A protein surface that mixes greasy side chains, charges and strand backbone poses an awkward chemical problem: a binder has to cover the nonpolar parts without leaving polar groups buried and unpaired. The surface in question belonged to a DUF3793 family protein from Acidaminococcus, and the starting design was a helical minibinder of 66 residues. Nothing was assayed; every structure and every effect on binding came from a model.

Target: MTISLETELVRQCAPTLAGLKPASLFRYVFAPGQDPARALFAVTQALEPKGIRVQILSYHLASRGALFYGFRPWELHQILKEPANSSFLKRQGYTGSCEEILDAMALRLSRKGSFPHEIGLLLGYPLEDVKAYMAAPREKGVCSGCWKAYGNREQAACYFAKCRKCTQVYWRCYCAGTPLSRLAVA

Starting design: MKYSKEALEALKEVKEKYKEKRDELTPEERKEVERLFAAIEEFMSEGGSENLVMAIIALIFFYLED

Backbone model:
Amino acid sequence: MTISLETELVRQCAPTLAGLKPASLFRYVFAPGQDPARALFAVTQALEPKGIRVQILSYHLASRGALFYGFRPWELHQILKEPANSSFLKRQGYTGSCEEILDAMALRLSRKGSFPHEIGLLLGYPLEDVKAYMAAPREKGVCSGCWKAYGNREQAACYFAKCRKCTQVYWRCYCAGTPLSRLAVA
Amino acid sequence: MKYSKEALEALKEVKEKYKEKRDELTPEERKEVERLFAAIEEFMSEGGSENLVMAIIALIFFYLED
Repeated sequence: MTISLETELVRQCAPTLAGLKPASLFRYVFAPGQDPARALFAVTQALEPKGIRVQILSYHLASRGALFYGFRPWELHQILKEPANSSFLKRQGYTGSCEEILDAMALRLSRKGSFPHEIGLLLGYPLEDVKAYMAAPREKGVCSGCWKAYGNREQAACYFAKCRKCTQVYWRCYCAGTPLSRLAVA
Repeated sequence: MKYSKEALEALKEVKEKYKEKRDELTPEERKEVERLFAAIEEFMSEGGSENLVMAIIALIFFYLED
């Protein structure tokens, strides 16, 4: 079954669309014969007025699979301005502007080997949780929806429940005919 | 000028990369990349979103890196 990029955005990025999360990460496989430029045009047109951008972080030719980063640029900038986050990313080898850091992270995602788990910071997870996960990973290759909390468990559980509820509600609205442009909150 | 220096430089870089990689691609893969370049030019001539242009550039870049 071929699912549109718009549909997958609603399924995977609802908390970001709703303003509950600064960013979401998801994979999408372009069907044979699907026009990627048209798909990107449609979602960009819907999301740009709301301050939401999609970025491609990797692509694999054989599978036609892309890794998408849907995000609010203002929120990403605030994450990267925080001195503790900035210092941490510098120790991981990331320097420069928000664009340069995102580009560097995308290149690491495209390389064989370990997944750059520090991307959790760009998904809005607390620095202490990102550090703890990197020091003692129990599940690999999972960034969104499966992030483990090592700090405040009650607060994290509430946040994850809110995001799950948001996703369920957004999916129902979308299936009932609410377009992506209306689901996305400025 | 509507498009940032960054966008114009990125487009130049991916065009140069395509010239270098072109012979490593199948005829079908070359047509796909060239359709993406044509889409960029069309969107830019219509005053299209820089975010859209940059997203398509990134797709081409990773296509060629594979």

Each candidate was built on the current lead, initially the starting design. Throughout, edited residues belong to the binder and their contact partners to the target.

The first candidate combined E6K, A55Y, I56E and F61S. Glu6 had grazed Glu99, while Ala55, Ile56 and Phe61, in the binder's third helix, had rested on Leu40, Ala37 and Leu107, respectively. Predicted binding was sharply reduced. The model could not place the binder reliably, perhaps because nonpolar contacts had been given bulk, charge and polarity all at once.

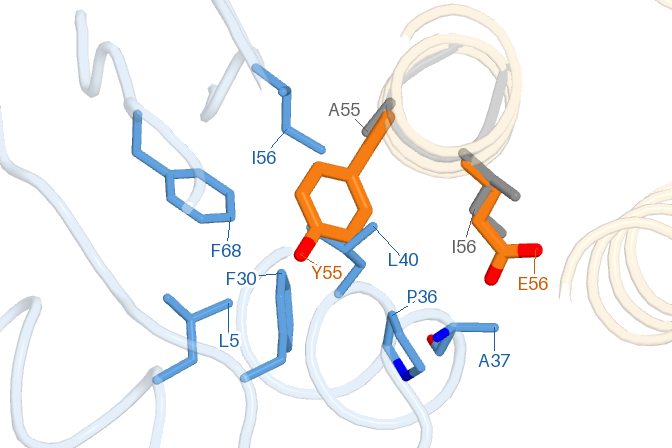
A55Y and I56E, laid onto the earlier pose near target Ala37 and Leu40, with old side chains gray, new ones orange and target residues blue. In every panel, a dashed line is a polar contact in that particular model; the text goes by what most predictions agree on, which may be fewer bonds.

Next came N51H, L52F and D66F. Asn51 had touched Arg53, Leu52 had lain against Leu40, Phe41 and Thr44, and the terminal Asp66 had met His60 and hydrogen-bonded to the Leu61 backbone. These edits greatly weakened modelled binding. No dependable pose emerged; phenylalanine could not have kept the aspartate's side-chain bonding, but no single edit could be blamed.

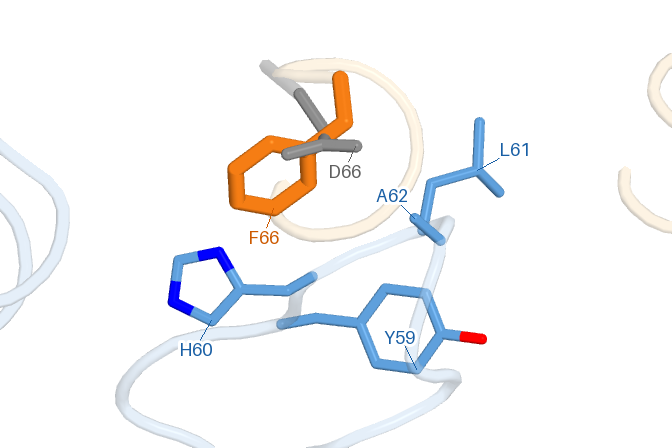
D66F, laid onto the earlier pose beside target Tyr59, His60 and Leu61.

F62Y added a hydroxyl to a ring that had lain along the target strand from Ile56 to Tyr59 and reached Ala106 and Ser110. The variant's predicted affinity sank below that of the current lead. Tyr62 kept those contacts except Ser110, and binder Phe61 lost Leu107. In this pose, the hydroxyl may have cost more to bury than it repaid.

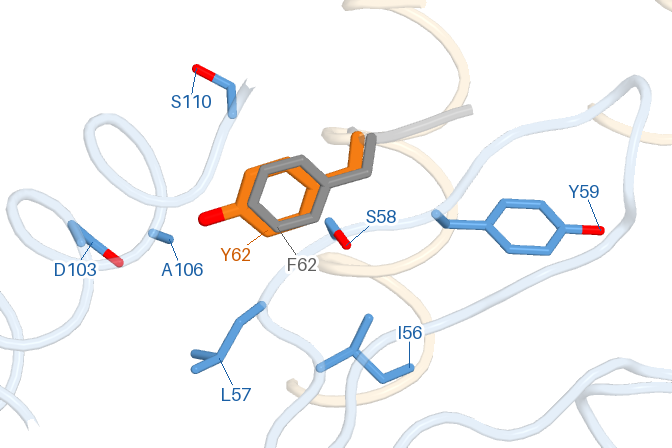
F62Y beside target Ile56 to Tyr59, Ala106 and Ser110.

F62M replaced the same strand-covering ring with a flexible chain. The model expected binding to fall steeply and found no convincing pose. Possibly the starting interface depended on the ring's broad, rigid face.

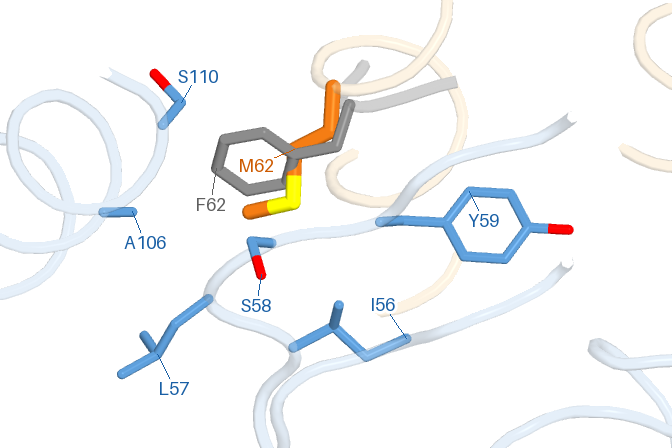
F62M with target Ile56 to Tyr59, Ala106 and Ser110.

Another candidate carried E32V, S49K, N51L and A58N. Glu32 had formed a salt bridge with Arg64, Ser49 had hydrogen-bonded to target Glu48, Asn51 had touched Arg53, and Ala58 had brushed target Gln55 and Ile56. Computed binding dropped heavily, and the pose became uncertain. Removing several polar partners together was a plausible cause.

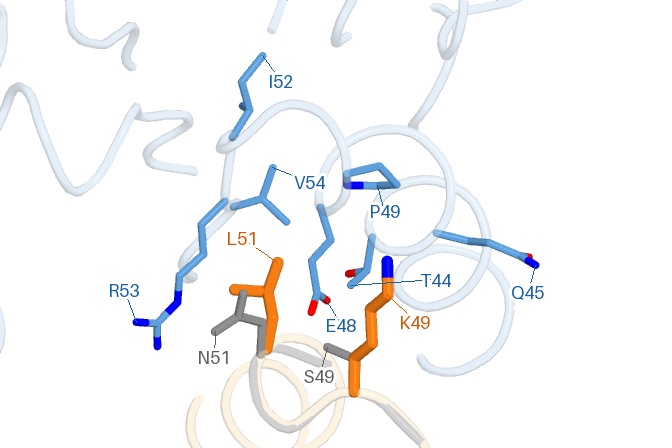
N51L and S49K, laid onto the earlier pose near target Glu48, Arg53 and Val54.

R35K, M54K and A55Q followed. Arg35 had had no lasting contact, Met54 had only skimmed Arg53, and Ala55 had sat on Leu40. The trio greatly improved predicted binding and became the current lead. Lys54 formed a salt bridge with Glu99, and binder Gln55 leaned on target Gln55 while hydrogen-bonding to the Ile56 backbone. These polar matches probably outweighed the lost contacts of binder Phe61 with Leu107 and Phe62 with Ala106 and Ser110. Lys35 gained no steady partner.

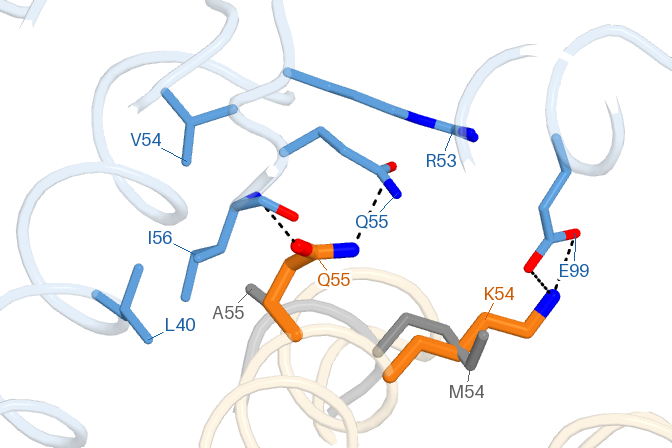
A55Q and M54K with target Gln55, Ile56 and Glu99.

The next candidate made the edits L52F, Q55M, F62H and D66N. Leu52 had covered Leu40 and Phe41, Gln55 and Phe62 had engaged the strand, and Asp66 had held His60 and Leu61. Expected affinity fell far below the current lead's. Phe52 additionally reached Thr44 and His62 bonded to the Ile56 backbone, but Met55 offered only nonpolar contact and Asn66 lost Leu61. Giving up the hydrogen bonds at 55 and 66 may have outweighed the gains.

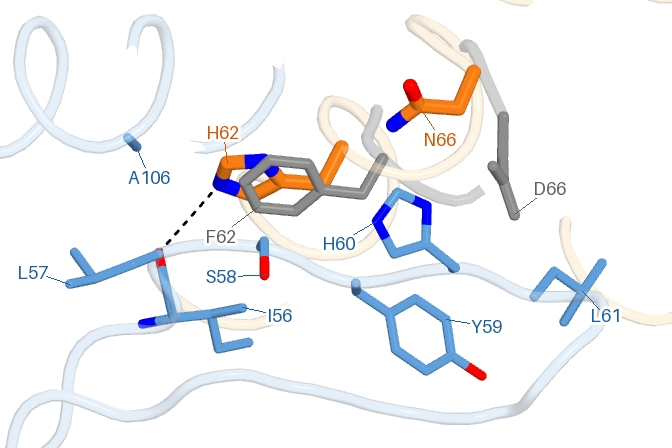
F62H and D66N along target Ile56 to Leu61.

E42L, L59K, F62E and D66L were then tried together. Glu42 had paired with Arg38, Leu59 had nestled among Pro36, Ile56 and Tyr59, Phe62 had covered the strand, and Asp66 had bonded to Leu61. The model expected a large fall and settled on no pose. Charges at 59 and 62 were probably costly to bury against largely nonpolar partners.

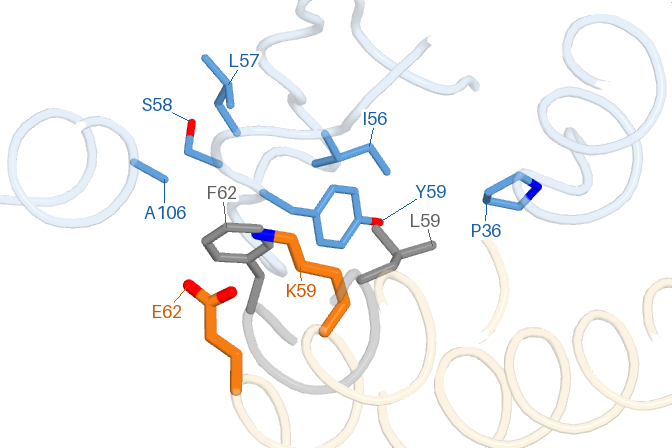
L59K and F62E near target Pro36, Ile56 and Tyr59.

E29A, E42V, F43Y and L52M altered residues that had touched, in order, Leu61, Arg38, Phe41, and both Leu40 and Phe41. Predicted binding was much reduced. Tyr43 kept Phe41 and binder Asn51 gained a hydrogen bond to Arg53, but Ala29 scarcely reached Leu61, Val42 lost the salt bridge and Met52 lost Leu40. Those losses likely added up.

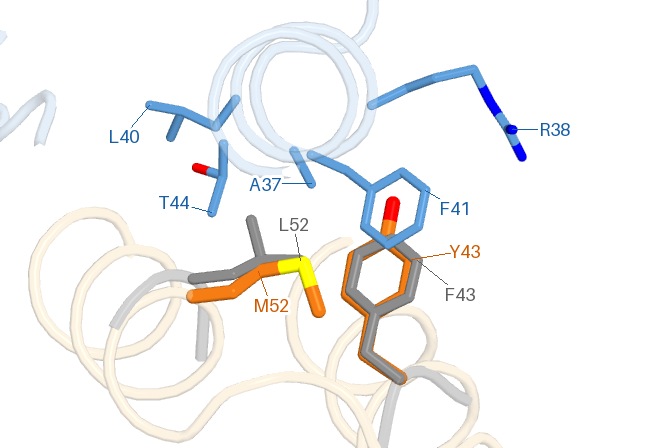
L52M and F43Y beside target Arg38, Leu40 and Phe41.

E29P, F43P and K54R changed the partners of Leu61, Phe41 and Glu99, respectively. They weakened modelled binding. Pro29 still touched Leu61, but Pro43 lost hold of the target and Arg54, though still positive, hardly met Glu99. The prolines may also have strained the binder's second helix, since proline lacks the backbone NH that helices use.

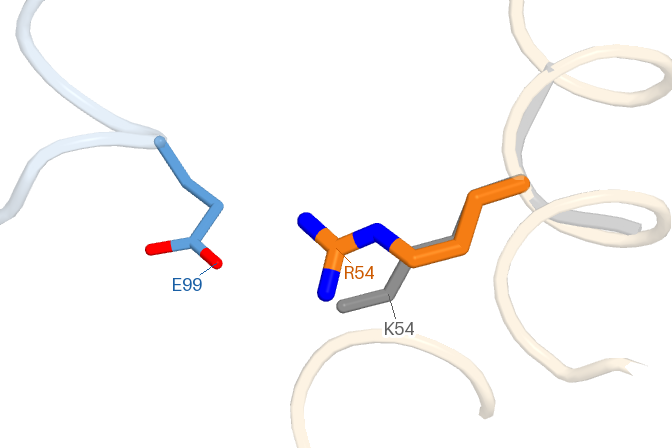
K54R near target Glu99.

F62V shrank the side chain that had covered Ile56 to Tyr59. Predicted affinity stayed about level with the current lead, which was kept. Val62 touched only Leu61, and other binder residues let go of Pro36 and loosened around Tyr59 and Leu61, while binder Gln55 gained a hydrogen bond to the Val54 backbone. That polar anchoring may have made the ring less essential than at the start.

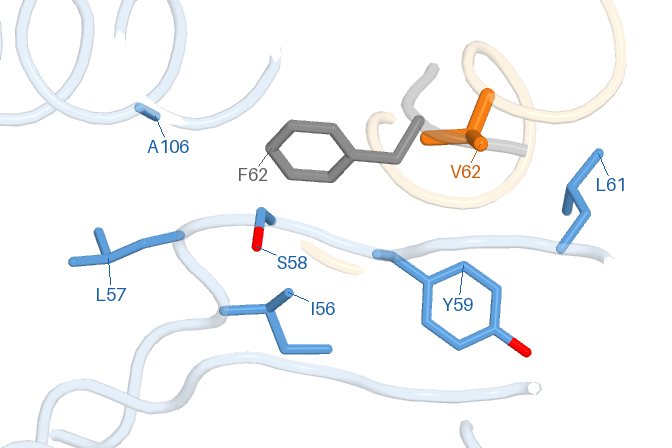
F62V beside target Ile56 to Tyr59 and Leu61.

F62Y was then tried on this lead, where Phe62 lay along the strand without reaching Ala106 or Ser110. The model expected binding to rise, and the candidate became the current lead. Tyr62 touched Ser58 and Tyr59 and hydrogen-bonded to the Leu57 backbone, although binder Glu29 and Leu59 lost Leu61 and Pro36, respectively. The hydroxyl had apparently found a partner that it lacked earlier, a reminder that an edit's value depends on its surroundings.

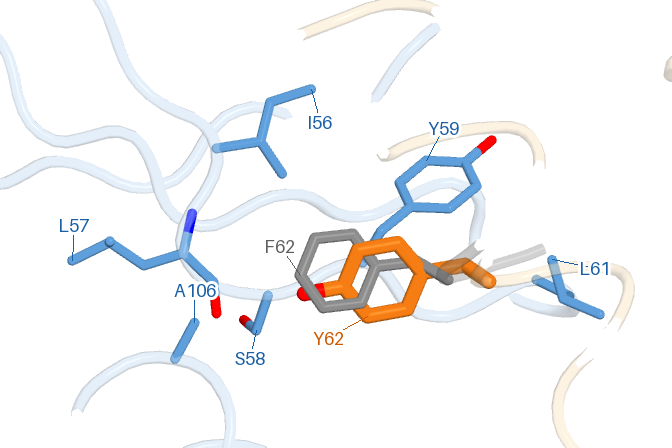
F62Y with target Ile56, Leu57, Ser58 and Tyr59.

D66Q lengthened and neutralized the terminal residue, which by then had no steady contact. Computed binding was reduced. Gln66 reached Leu61, but elsewhere binder Phe43 lost Ala37 and Asn51 lost a hydrogen bond to target Glu48. The local contacts did not explain the decline.

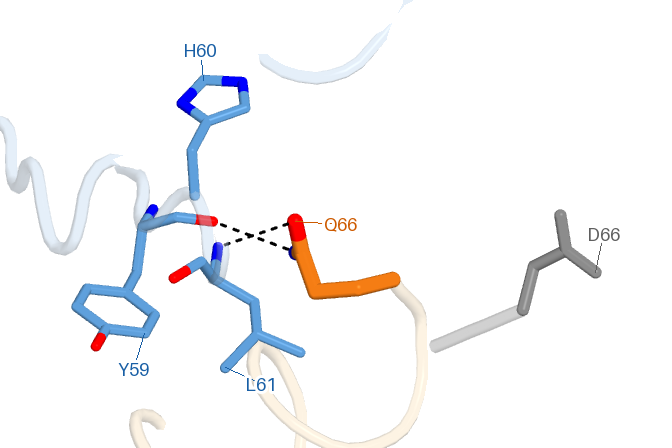
D66Q near target Tyr59, His60 and Leu61, with the old binder laid onto the new pose.

E6A, I56L, L59F and Y63W came next. Glu6 had sat near the like-charged Glu99, binder Ile56 on Ala37, Leu59 on target Ile56 and Tyr59, and Tyr63 on Leu61. The set severely weakened predicted binding. Leu56 added Leu40, Phe59 added Phe30 and Pro36, and Trp63 kept Leu61, yet the salt bridge from binder Glu42 to Arg38 vanished. The extra bulk may have pushed the binder's second helix out of position.

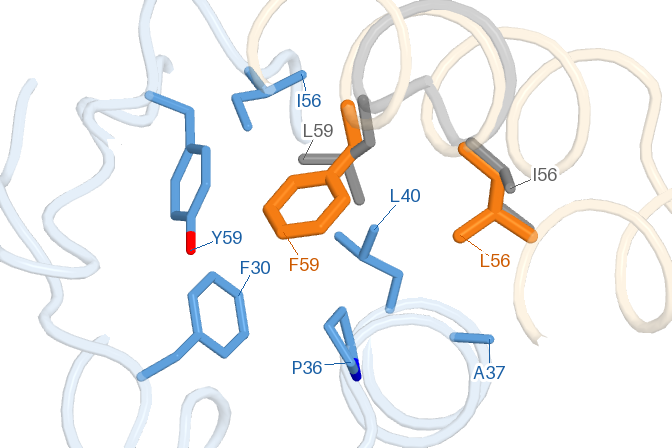
L59F and I56L among target Phe30, Pro36, Ala37 and Leu40.

Another candidate joined F43W, S49L and L59M. Phe43 had spanned Ala37, Arg38 and Phe41, Ser49 had bonded to target Glu48, and Leu59 had touched Ile56 and Tyr59. Modelled affinity sank well beneath the current lead's. Met59 spread onto Pro36 and Leu40, but Trp43 kept only Phe41, Leu49 could not hydrogen-bond, and the Arg38 salt bridge was lost here too. Wider nonpolar contact seemed a poor exchange for polar pairing.

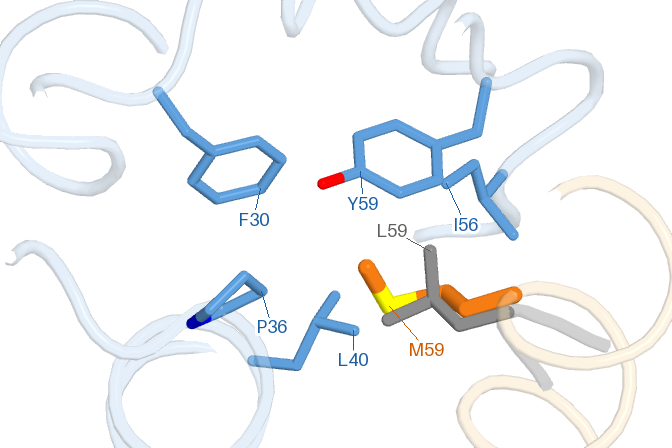
L59M with target Pro36, Leu40, Ile56 and Tyr59.

G48E, I56V, Y63I and D66Q were then combined. Gly48 and Asp66 had lacked steady partners, binder Ile56 had touched Ala37, and Tyr63 had touched Leu61. The model expected stronger binding, making this the current lead. Binder Glu48 lay against Phe41, Val56 kept Ala37, and Ile63 met Tyr59 and Leu61. Gln66 touched His60 and hydrogen-bonded to the backbone of Tyr59 and Leu61, while Tyr62 added a bond to the Ile56 backbone. Since D66Q alone had fared worse, the smaller residues at 56 and 63 may have let the helix settle where glutamine could bond.

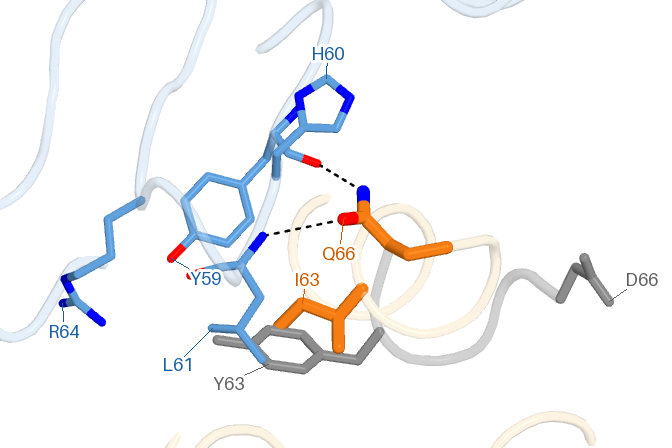
Y63I and D66Q beside target Tyr59, His60 and Leu61.

E48I, L52Y, V56Y and Y62V followed. Binder Glu48 had touched Phe41, Leu52 had covered Leu40 and Phe41, Val56 had faced Ala37, and Tyr62 had bonded to the strand. Predicted binding was drastically reduced, with no trustworthy pose. The new tyrosines may have crowded the target helix, and valine had no hydroxyl to offer the strand.

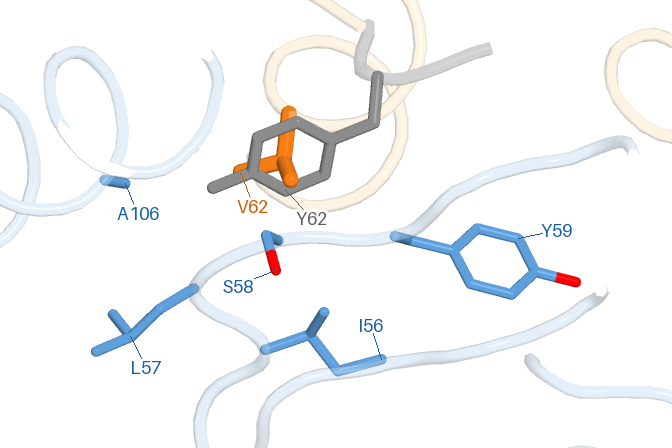
Y62V along target Ile56 to Tyr59.

K35I, Q55H and V56A edited a lysine that had grazed Asp35, the glutamine bonded to the Ile56 backbone, and the valine on Ala37. They greatly weakened expected binding and left the pose unresolved. Histidine may have missed the glutamine's bonding geometry, and alanine may have left a gap.

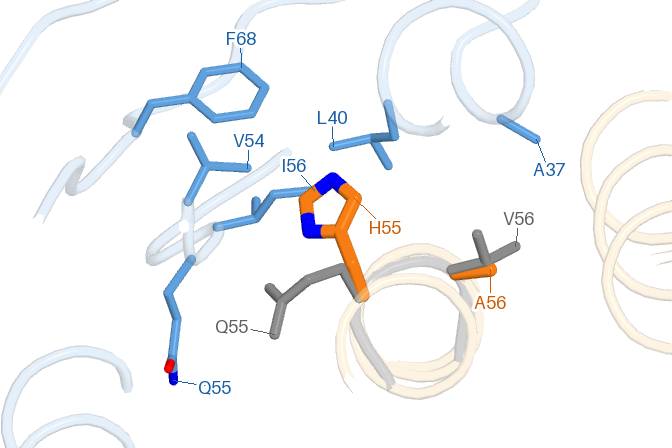
Q55H and V56A, laid onto the earlier pose near target Ala37, Gln55 and Ile56.

The best design overall therefore carried R35K, G48E, M54K, A55Q, I56V, F62Y, Y63I and D66Q. Its predicted binding was far better than the start's, and its interface was modelled with confidence.

Final design: MKYSKEALEALKEVKEKYKEKRDELTPEERKEVEKLFAAIEEFMSEGESENLVKQVIALIFYILEQ

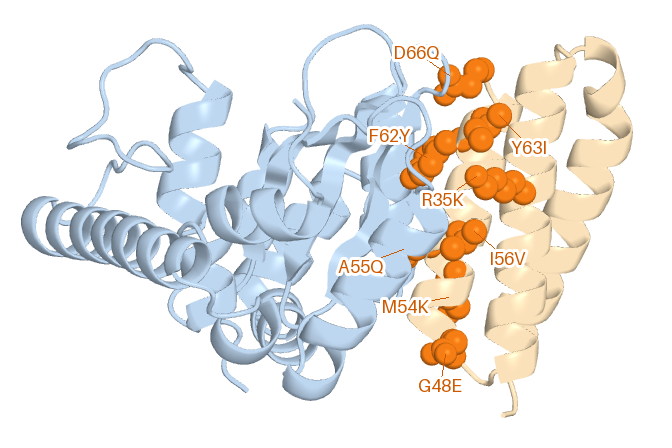
The whole final complex, with the target pale blue, the binder pale orange and side chains that differ from the start as orange spheres.

For this target, the predictions favored a helix whose side chains hydrogen-bonded to the backbone from Val54 to Leu61: Asn51, Gln55, Tyr62 and Gln66, the last two helping only in suitable surroundings. Between them, they favored moderate aliphatic side chains, with Leu52 on Leu40 and Phe41, Val56 on Ala37, Leu59 on Ile56 and Tyr59, and Ile63 on Tyr59 and Leu61. Around this core, binder Phe43 covered Phe41, Lys54 paired with Glu99, Glu42 with Arg38, and Ser49 with target Glu48. They disfavored aromatic bulk at 52, 55, 56 and 59, charge at 56, 59 and 62, prolines in the second helix, and trading polar pairs for extra nonpolar contact. Most of these preferences came from grouped edits, so they were firmer for combinations than for any single residue.